# Nanobody variants against Tegacovirus non-structural protein 3a

The target was non-structural protein 3a from Tegacovirus, or possibly one domain of it.

Target sequence: MDIVKSIYTSVDAVLDELDCAYFAVTLKVEFKTGKLLVCIGFGDTLLAAKDKAYAKLGLSIIEEVNSHIVV

Starting nanobody sequence: EVQLLESGGGEVQPGGSLRLSCAASGFTLRTYSVSWYRQAPGKQREWVSTIFIEGITVYAESVKGRFTISRDNAKNTLYLQMSSLRAEDTAVYYCAKHPSGDINLWLEDIDYWGQGTLVTVKP

This is the structural model for those sequences.
Amino acid sequence: MDIVKSIYTSVDAVLDELDCAYFAVTLKVEFKTGKLLVCIGFGDTLLAAKDKAYAKLGLSIIEEVNSHIVV
Amino acid sequence: EVQLLESGGGEVQPGGSLRLSCAASGFTLRTYSVSWYRQAPGKQREWVSTIFIEGITVYAESVKGRFTISRDNAKNTLYLQMSSLRAEDTAVYYCAKHPSGDINLWLEDIDYWGQGTLVTVKP
Repeated sequence: MDIVKSIYTSVDAVLDELDCAYFAVTLKVEFKTGKLLVCIGFGDTLLAAKDKAYAKLGLSIIEEVNSHIVV
Repeated sequence: EVQLLESGGGEVQPGGSLRLSCAASGFTLRTYSVSWYRQAPGKQREWVSTIFIEGITVYAESVKGRFTISRDNAKNTLYLQMSSLRAEDTAVYYCAKHPSGDINLWLEDIDYWGQGTLVTVKP
């Protein structure tokens, strides 16, 4: 039941306009259908950014699964 | 009226460089995610690169390290700098507007396409 084919992950440490550092975690997700999704999470720590990116992916997976359920 | 007008295509030698431009009108470029796509003869249109409103850029693996997406918000123009060009990069290149600036983005979710500009990399 895994609808995800692959996930490519990248991490950036980024400075805002005030030179405060934060992390961006980007997930480039290919689905078995061939659809491509990008999810980006930002956070003060790598863990926080990663958790936010995967939370967005989780919501999008639920949405994609639900779009294939016919009532 | 939203319009996307690509330019800068042409013939180039392998290993060469080109910069494509996409002049946007009818919307403010910096408030939406915008992408480059390409379509080689006889193939499906494929995603190349996206720039998000936060400035994060993502690339297809086939172009990573060779292509750079950027924008000039004052000129409302999207760019694709292509270098180390190969024969397989021969295609019509399109710019595309996504319907939002969300950082959770389905790449095929596009509301406006440009007309395209042809890039030919000689064999």

All structures and effects on binding described here came from computational predictions of the complex, and none was measured.

## Leu107 to Phe

Changing the binder's Leu107 to Phe, in CDR3, decreased predicted affinity relative to the starting design. Leucine had packed against the target's Leu36 and Val38 and formed a backbone-to-backbone hydrogen bond with Leu36. Phenylalanine kept only the Leu36 packing, and the binder shifted, reaching target Glu17 while its framework Trp47 left target Lys28 and Leu36. The ring was probably too bulky for this site.

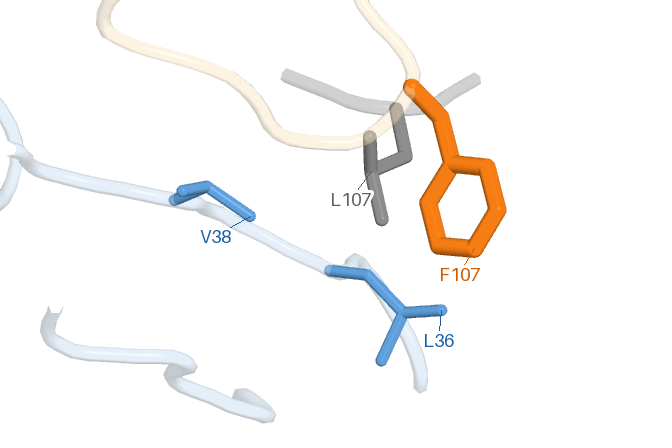
Leu107 to Phe, with the old side chain in gray, the new one in orange, and target Leu36 and Val38 in blue. Each close-up shows one of several predicted models, with close polar atoms joined by dashes; the text follows the consensus of the predictions, so the two can differ.

## Leu107 to Asp

The candidate carrying Leu107 to Asp came out behind in the prediction. Aspartate made no stable contact with the target, and the binder moved much as it had with phenylalanine. A short, charged side chain was presumably a poor replacement for leucine against the target's nonpolar Leu36 and Val38.

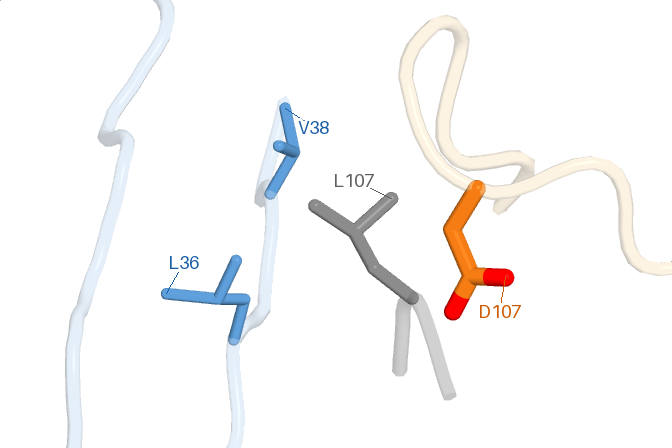
Leu107 to Asp beside target Leu36 and Val38.

## Val58 to Gln

With Val58 to Gln, in CDR2, predicted affinity decreased sharply. Valine had rested against the target's Val38, pairing two small hydrophobic side chains. The candidate could not be placed reliably on the target, so its contacts were unknown, but a longer, polar side chain may have fitted that spot poorly.

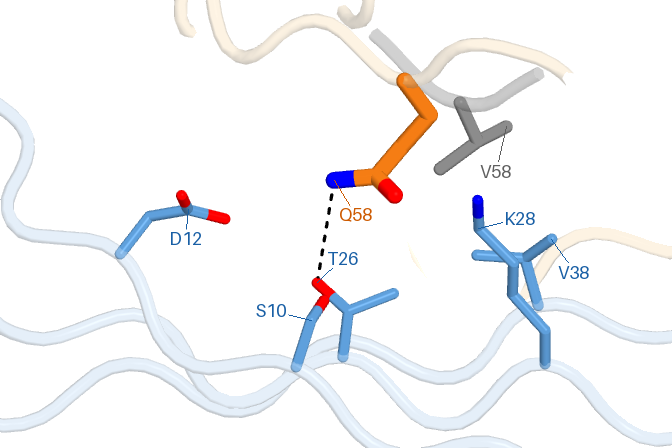
Val58 to Gln with target Ser10, Asp12, Thr26, Lys28 and Val38.

## Leu105 to Thr

The CDR3 edit Leu105 to Thr put the candidate far behind in the prediction. Leu105 had formed a main-chain hydrogen bond with Val38, in a target strand, and the threonine version had no dependable pose. Threonine could in principle make the same bond, so the contacts did not explain the loss.

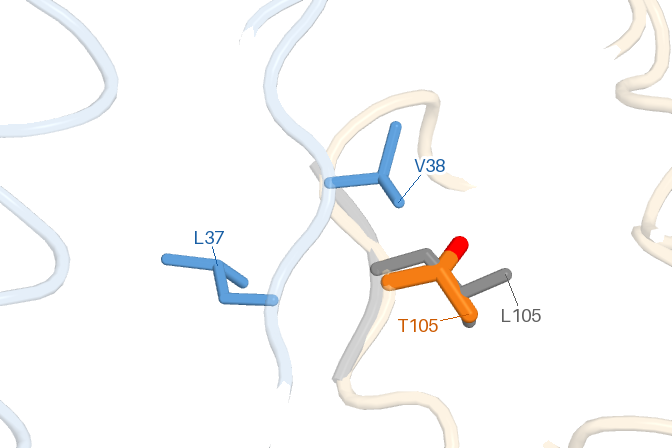
Leu105 to Thr near target Leu37 and Val38.

## Trp106 to Phe

Predicted affinity decreased when Trp106, in CDR3, was changed to Phe. Tryptophan had lain across the target's Phe31, Lys35, Leu36, Leu37 and Glu64, spanning strand and helix residues. Phenylalanine retained all of these except Leu36, which suggested that the smaller ring occupied the same site but filled it less completely.

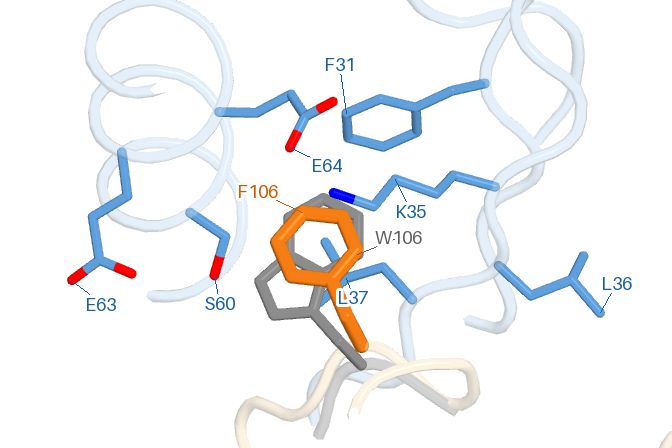
Trp106 to Phe among target residues including Phe31, Lys35, Leu36, Leu37 and Glu64.

## Trp106 to Tyr

Trp106 to Tyr came out far behind the starting design in the prediction. Whereas tryptophan had packed broadly around the target's Phe31 and Leu37, this candidate yielded no trustworthy arrangement of the complex. A smaller ring with a polar hydroxyl may have covered that hydrophobic surface less well.

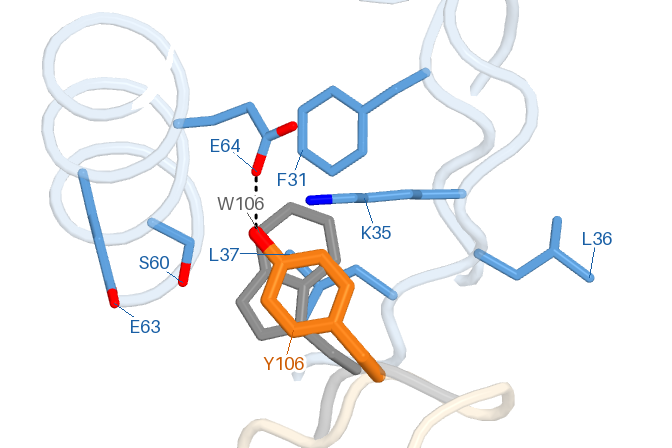
Trp106 to Tyr with nearby target residues, including Phe31, Lys35, Leu37 and Glu64.

## Leu107 to Tyr

Editing Leu107 to Tyr decreased predicted affinity. The binder's placement was uncertain, leaving it unclear whether leucine's contacts with target Leu36 and Val38 had any counterpart. Together with the phenylalanine result, this suggested that an aromatic ring suited the position less well than leucine's aliphatic side chain.

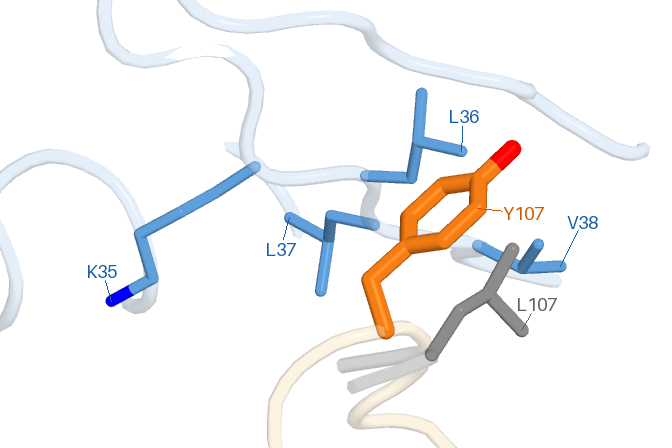
Leu107 to Tyr, laid onto the earlier design's pose, with target Lys35, Leu36, Leu37 and Val38.

## Phe52 to Met

A large decrease in predicted affinity followed the CDR2 edit Phe52 to Met, and the starting design remained the running best. Phenylalanine had covered the target's Val38 and Ile40, while the methionine candidate had no reliable pose. Since methionine is also hydrophobic, the ring's flat, rigid shape may have mattered.

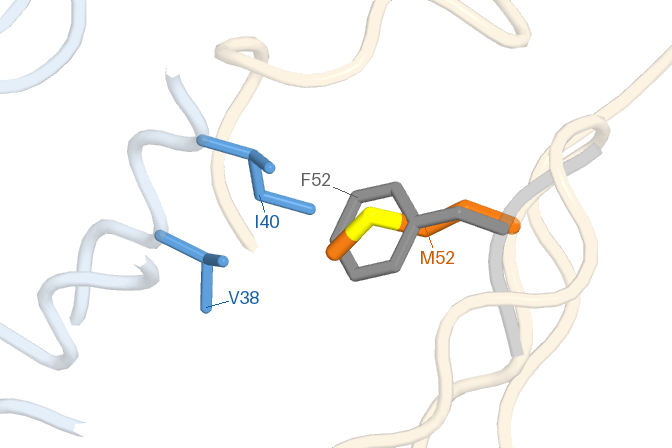
Phe52 to Met, overlaid on the earlier design's pose, beside target Val38 and Ile40.

## Asn104 to Thr

Asn104 to Thr, in CDR3, came out ahead in the prediction and was carried into the new running best. Asparagine had packed against Lys56 and hydrogen-bonded to Ser60 on the target's helix. Threonine only grazed those residues and the target's Leu37, Val38 and Cys39. With a hydrogen bond lost and nothing firm replacing it, the contacts did not account for the gain.

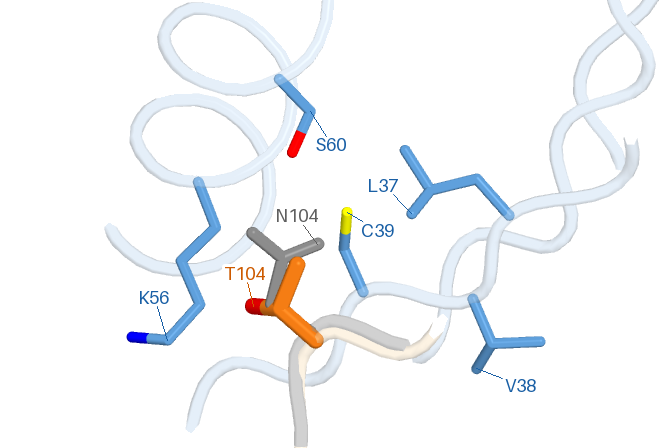
Asn104 to Thr with target Leu37, Val38, Cys39, Lys56 and Ser60.

## Phe52 to Arg

Against the running best, now carrying Thr104, Phe52 to Arg decreased predicted affinity greatly. The edit removed the ring that had sat on target Val38 and Ile40, and no convincing pose emerged. Bringing a charge onto this hydrophobic patch would probably have been costly, because arginine would shed water without gaining a polar partner.

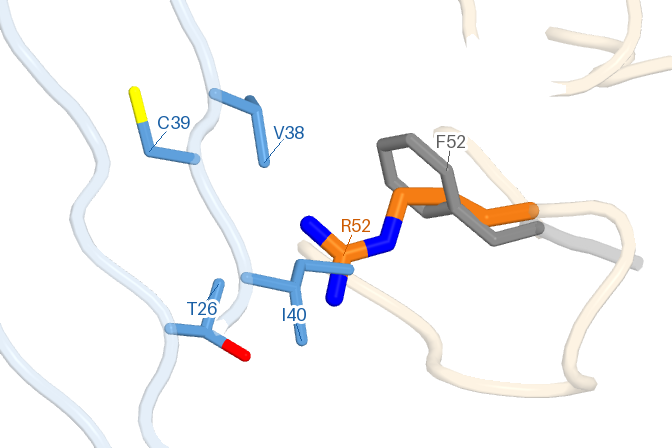
Phe52 to Arg, superimposed on the earlier design's pose, with target Thr26, Val38, Cys39 and Ile40.

## Trp106 to Tyr, revisited

Made alongside Thr104, Trp106 to Tyr came out behind the running best in the prediction. Tyrosine kept the packing against target Phe31, Lys35 and Leu37, and hydrogen-bonded to Glu64 where tryptophan had packed against it. The binder's Trp47 also lost touch with target Leu36. The new bond apparently did not compensate for the smaller ring.

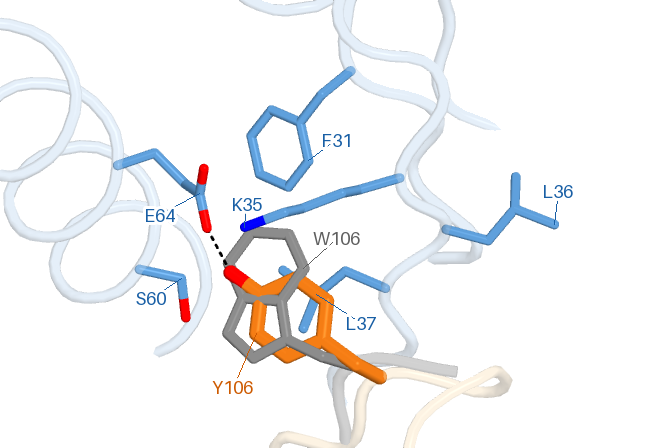
Trp106 to Tyr amid target Phe31, Lys35, Leu36, Leu37, Ser60 and Glu64.

## Thr104 to Arg

Predicted affinity increased with Thr104 to Arg, and this candidate became the running best. Where threonine had made only glancing contact, arginine packed against target Lys56, hydrogen-bonded to Ser60 and formed a salt bridge with Glu63. Its length and charge were the likely reasons: it regained the interactions of the original asparagine and also reached an acidic residue farther along the helix.

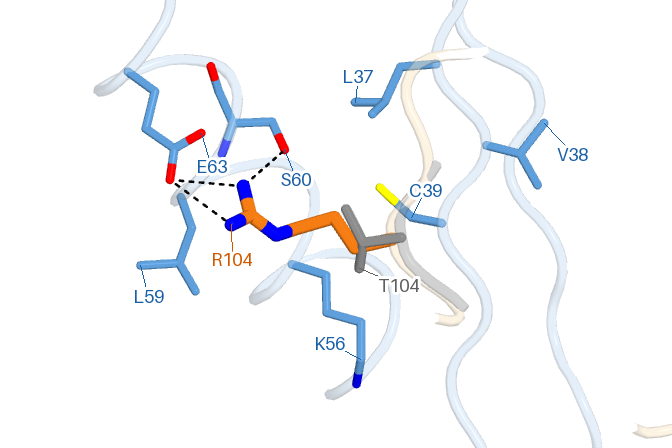
Thr104 to Arg with target residues including Lys56, Leu59, Ser60 and Glu63.

## Leu105 to Ile

Leu105 to Ile brought a steep decrease in predicted affinity. The backbone hydrogen bond to target Val38 survived, and binder Arg104 gained contact with target Cys39, but the framework's Trp47 and Glu61 lost their packing against target Leu36 and Tyr8, respectively. Isoleucine and threonine both branch at the beta carbon, next to the backbone. That shape may have disturbed how CDR3 sat, although the contacts at position 105 showed no cause.

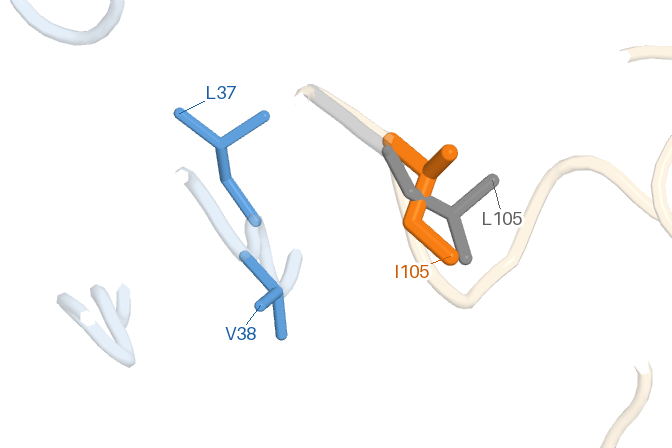
Leu105 to Ile next to target Leu37 and Val38.

## Val58 to Leu

The Val58 to Leu candidate came out far behind the running best in the prediction. Valine had touched target Val38, whereas leucine lay against Asp12, Ala24, Ile40 and Phe42 in a shifted pose. The binder's Trp47 moved from target Lys28 and Leu36 to Thr26 and Val38, and its Phe52 lost Val38. As with glutamine, the side chain may have been too long for the original fit, and touching more residues did not help.

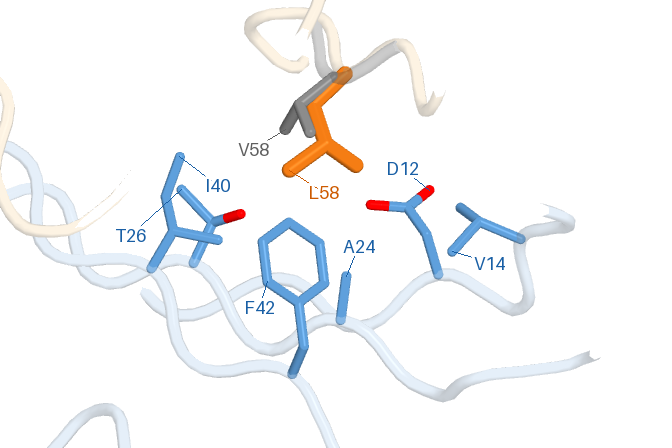
Val58 to Leu, with the old binder laid onto the new pose, near target residues including Asp12, Ala24, Ile40 and Phe42.

## Ile103 to Asp

Changing Ile103 to Asp, in CDR3, increased predicted affinity, and the edit joined Arg104 in the running best. Aspartate preserved isoleucine's backbone hydrogen bond with target Ile40 and its packing against Ile40 and Phe42. It also turned a simple packing contact with target Lys56 into a salt bridge. The gain probably came from pairing with that positive charge while keeping hold of the strand.

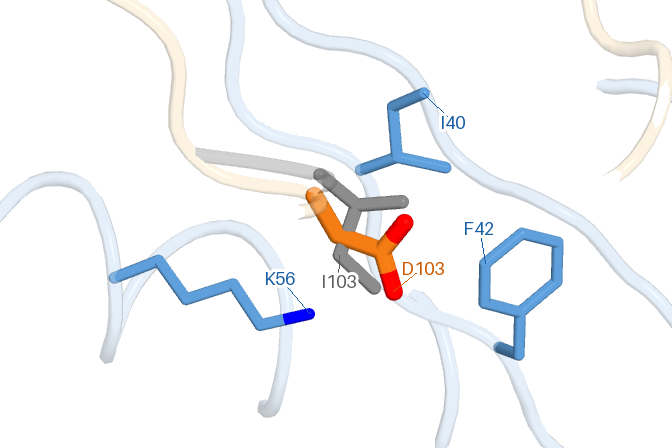
Ile103 to Asp with target Ile40, Phe42 and Lys56.

## Phe52 to Arg, revisited

With Asp103 and Arg104 in place, Phe52 to Arg again came out far behind in the prediction. Arginine still touched target Ile40 but no longer Val38. Binder Ile56 lost target Ala24, binder Glu61 lost its salt bridge to target Lys28, and binder Asp103 lost its backbone bond to target Ile40. The phenylalanine ring therefore seemed to support contacts well beyond its own.

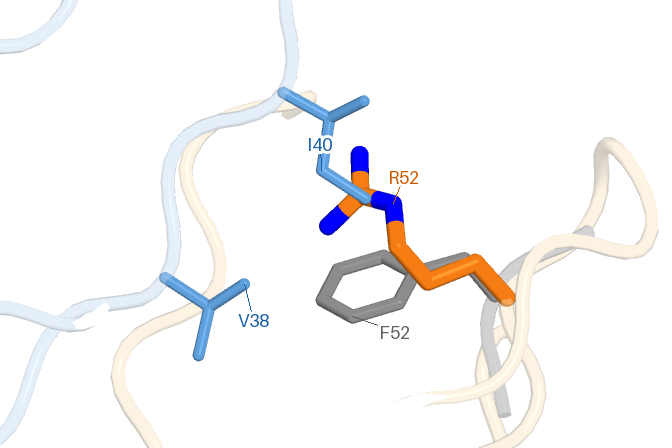
Phe52 to Arg beside target Val38 and Ile40.

## Glu108 to Trp

Glu108 to Trp, in CDR3, left predicted affinity about unchanged and was not carried forward. Glutamate had packed against target Lys35 and formed a salt bridge with it. Tryptophan merely brushed target Leu36, and the binder's Trp106 lost contact with target Glu64. The salt bridge appeared to contribute little, as is common for charge pairs exposed to water.

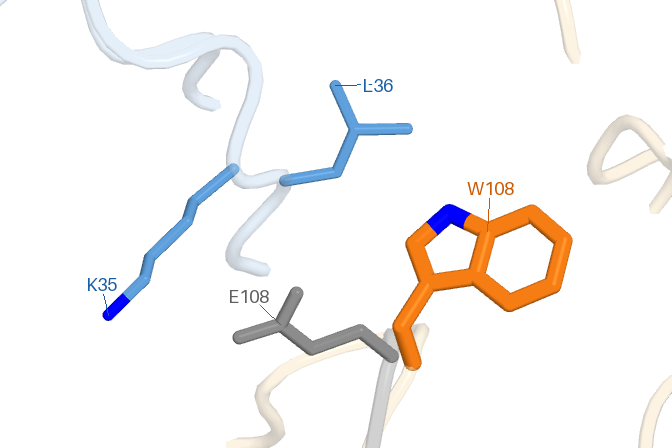
Glu108 to Trp near target Lys35 and Leu36.

## Leu107 to Phe, revisited

Applied to the running best with Asp103 and Arg104, Leu107 to Phe decreased predicted affinity sharply. This time phenylalanine kept the backbone bond to target Leu36 and the packing against Leu36 and Val38, and binder Arg104 picked up target Cys39. However, the binder's Val58 left target Val38, its Tyr59 lost a backbone hydrogen bond to target Lys28, and its Glu61 left target Tyr8. Room for the ring was seemingly made at the expense of CDR2 and the framework.

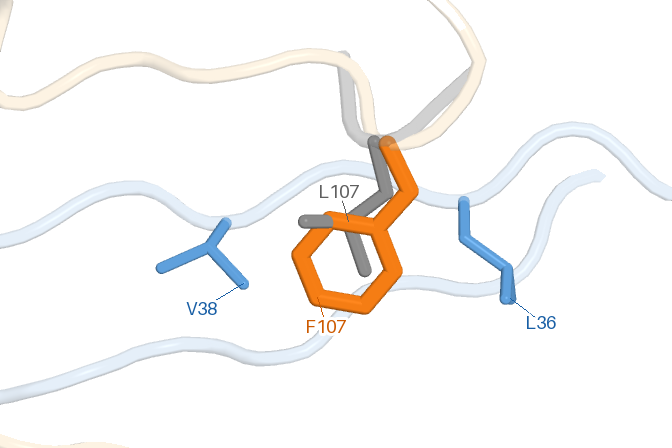
Leu107 to Phe alongside target Leu36 and Val38.

## The final design: Ile103 to Asp and Asn104 to Arg

The best design overall had this sequence: EVQLLESGGGEVQPGGSLRLSCAASGFTLRTYSVSWYRQAPGKQREWVSTIFIEGITVYAESVKGRFTISRDNAKNTLYLQMSSLRAEDTAVYYCAKHPSGDDRLWLEDIDYWGQGTLVTVKP

It differed from the start by Ile103 to Asp and Asn104 to Arg, the latter reached by way of threonine. It came out far ahead of the starting design in the prediction, and its interface was modelled with confidence.

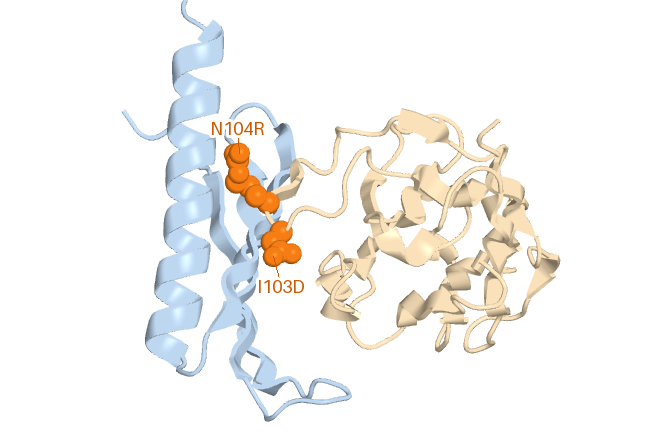
The whole final complex, with the target in pale blue, the binder in pale orange, and the side chains that differ from the start as orange spheres.

## What this target wanted from a binder

The predictions favored a CDR3 running along the target's strand, with backbone hydrogen bonds from binder positions 103, 105 and 107 to target Ile40, Val38 and Leu36. They also favored charges complementary to the target's helix: aspartate at 103 for Lys56, and arginine at 104 for Ser60 and Glu63.

At the hydrophobic positions, the predictions preferred particular shapes: phenylalanine at 52 over target Val38 and Ile40, compact valine at 58, broad tryptophan at 106 against target Phe31 and Leu37, and leucine at 105 and 107. The binder's Trp47, Glu54, Ile56, Tyr59 and Glu61 completed the interface but were never edited. Position 108 tolerated its one replacement.

The predictions disfavored aromatic or acidic residues at 107, beta-branched residues at 105, smaller rings at 106, longer side chains at 58, and flexible or charged ones at 52. Even conservative swaps at these positions decreased predicted affinity, often with contacts lost elsewhere in the interface.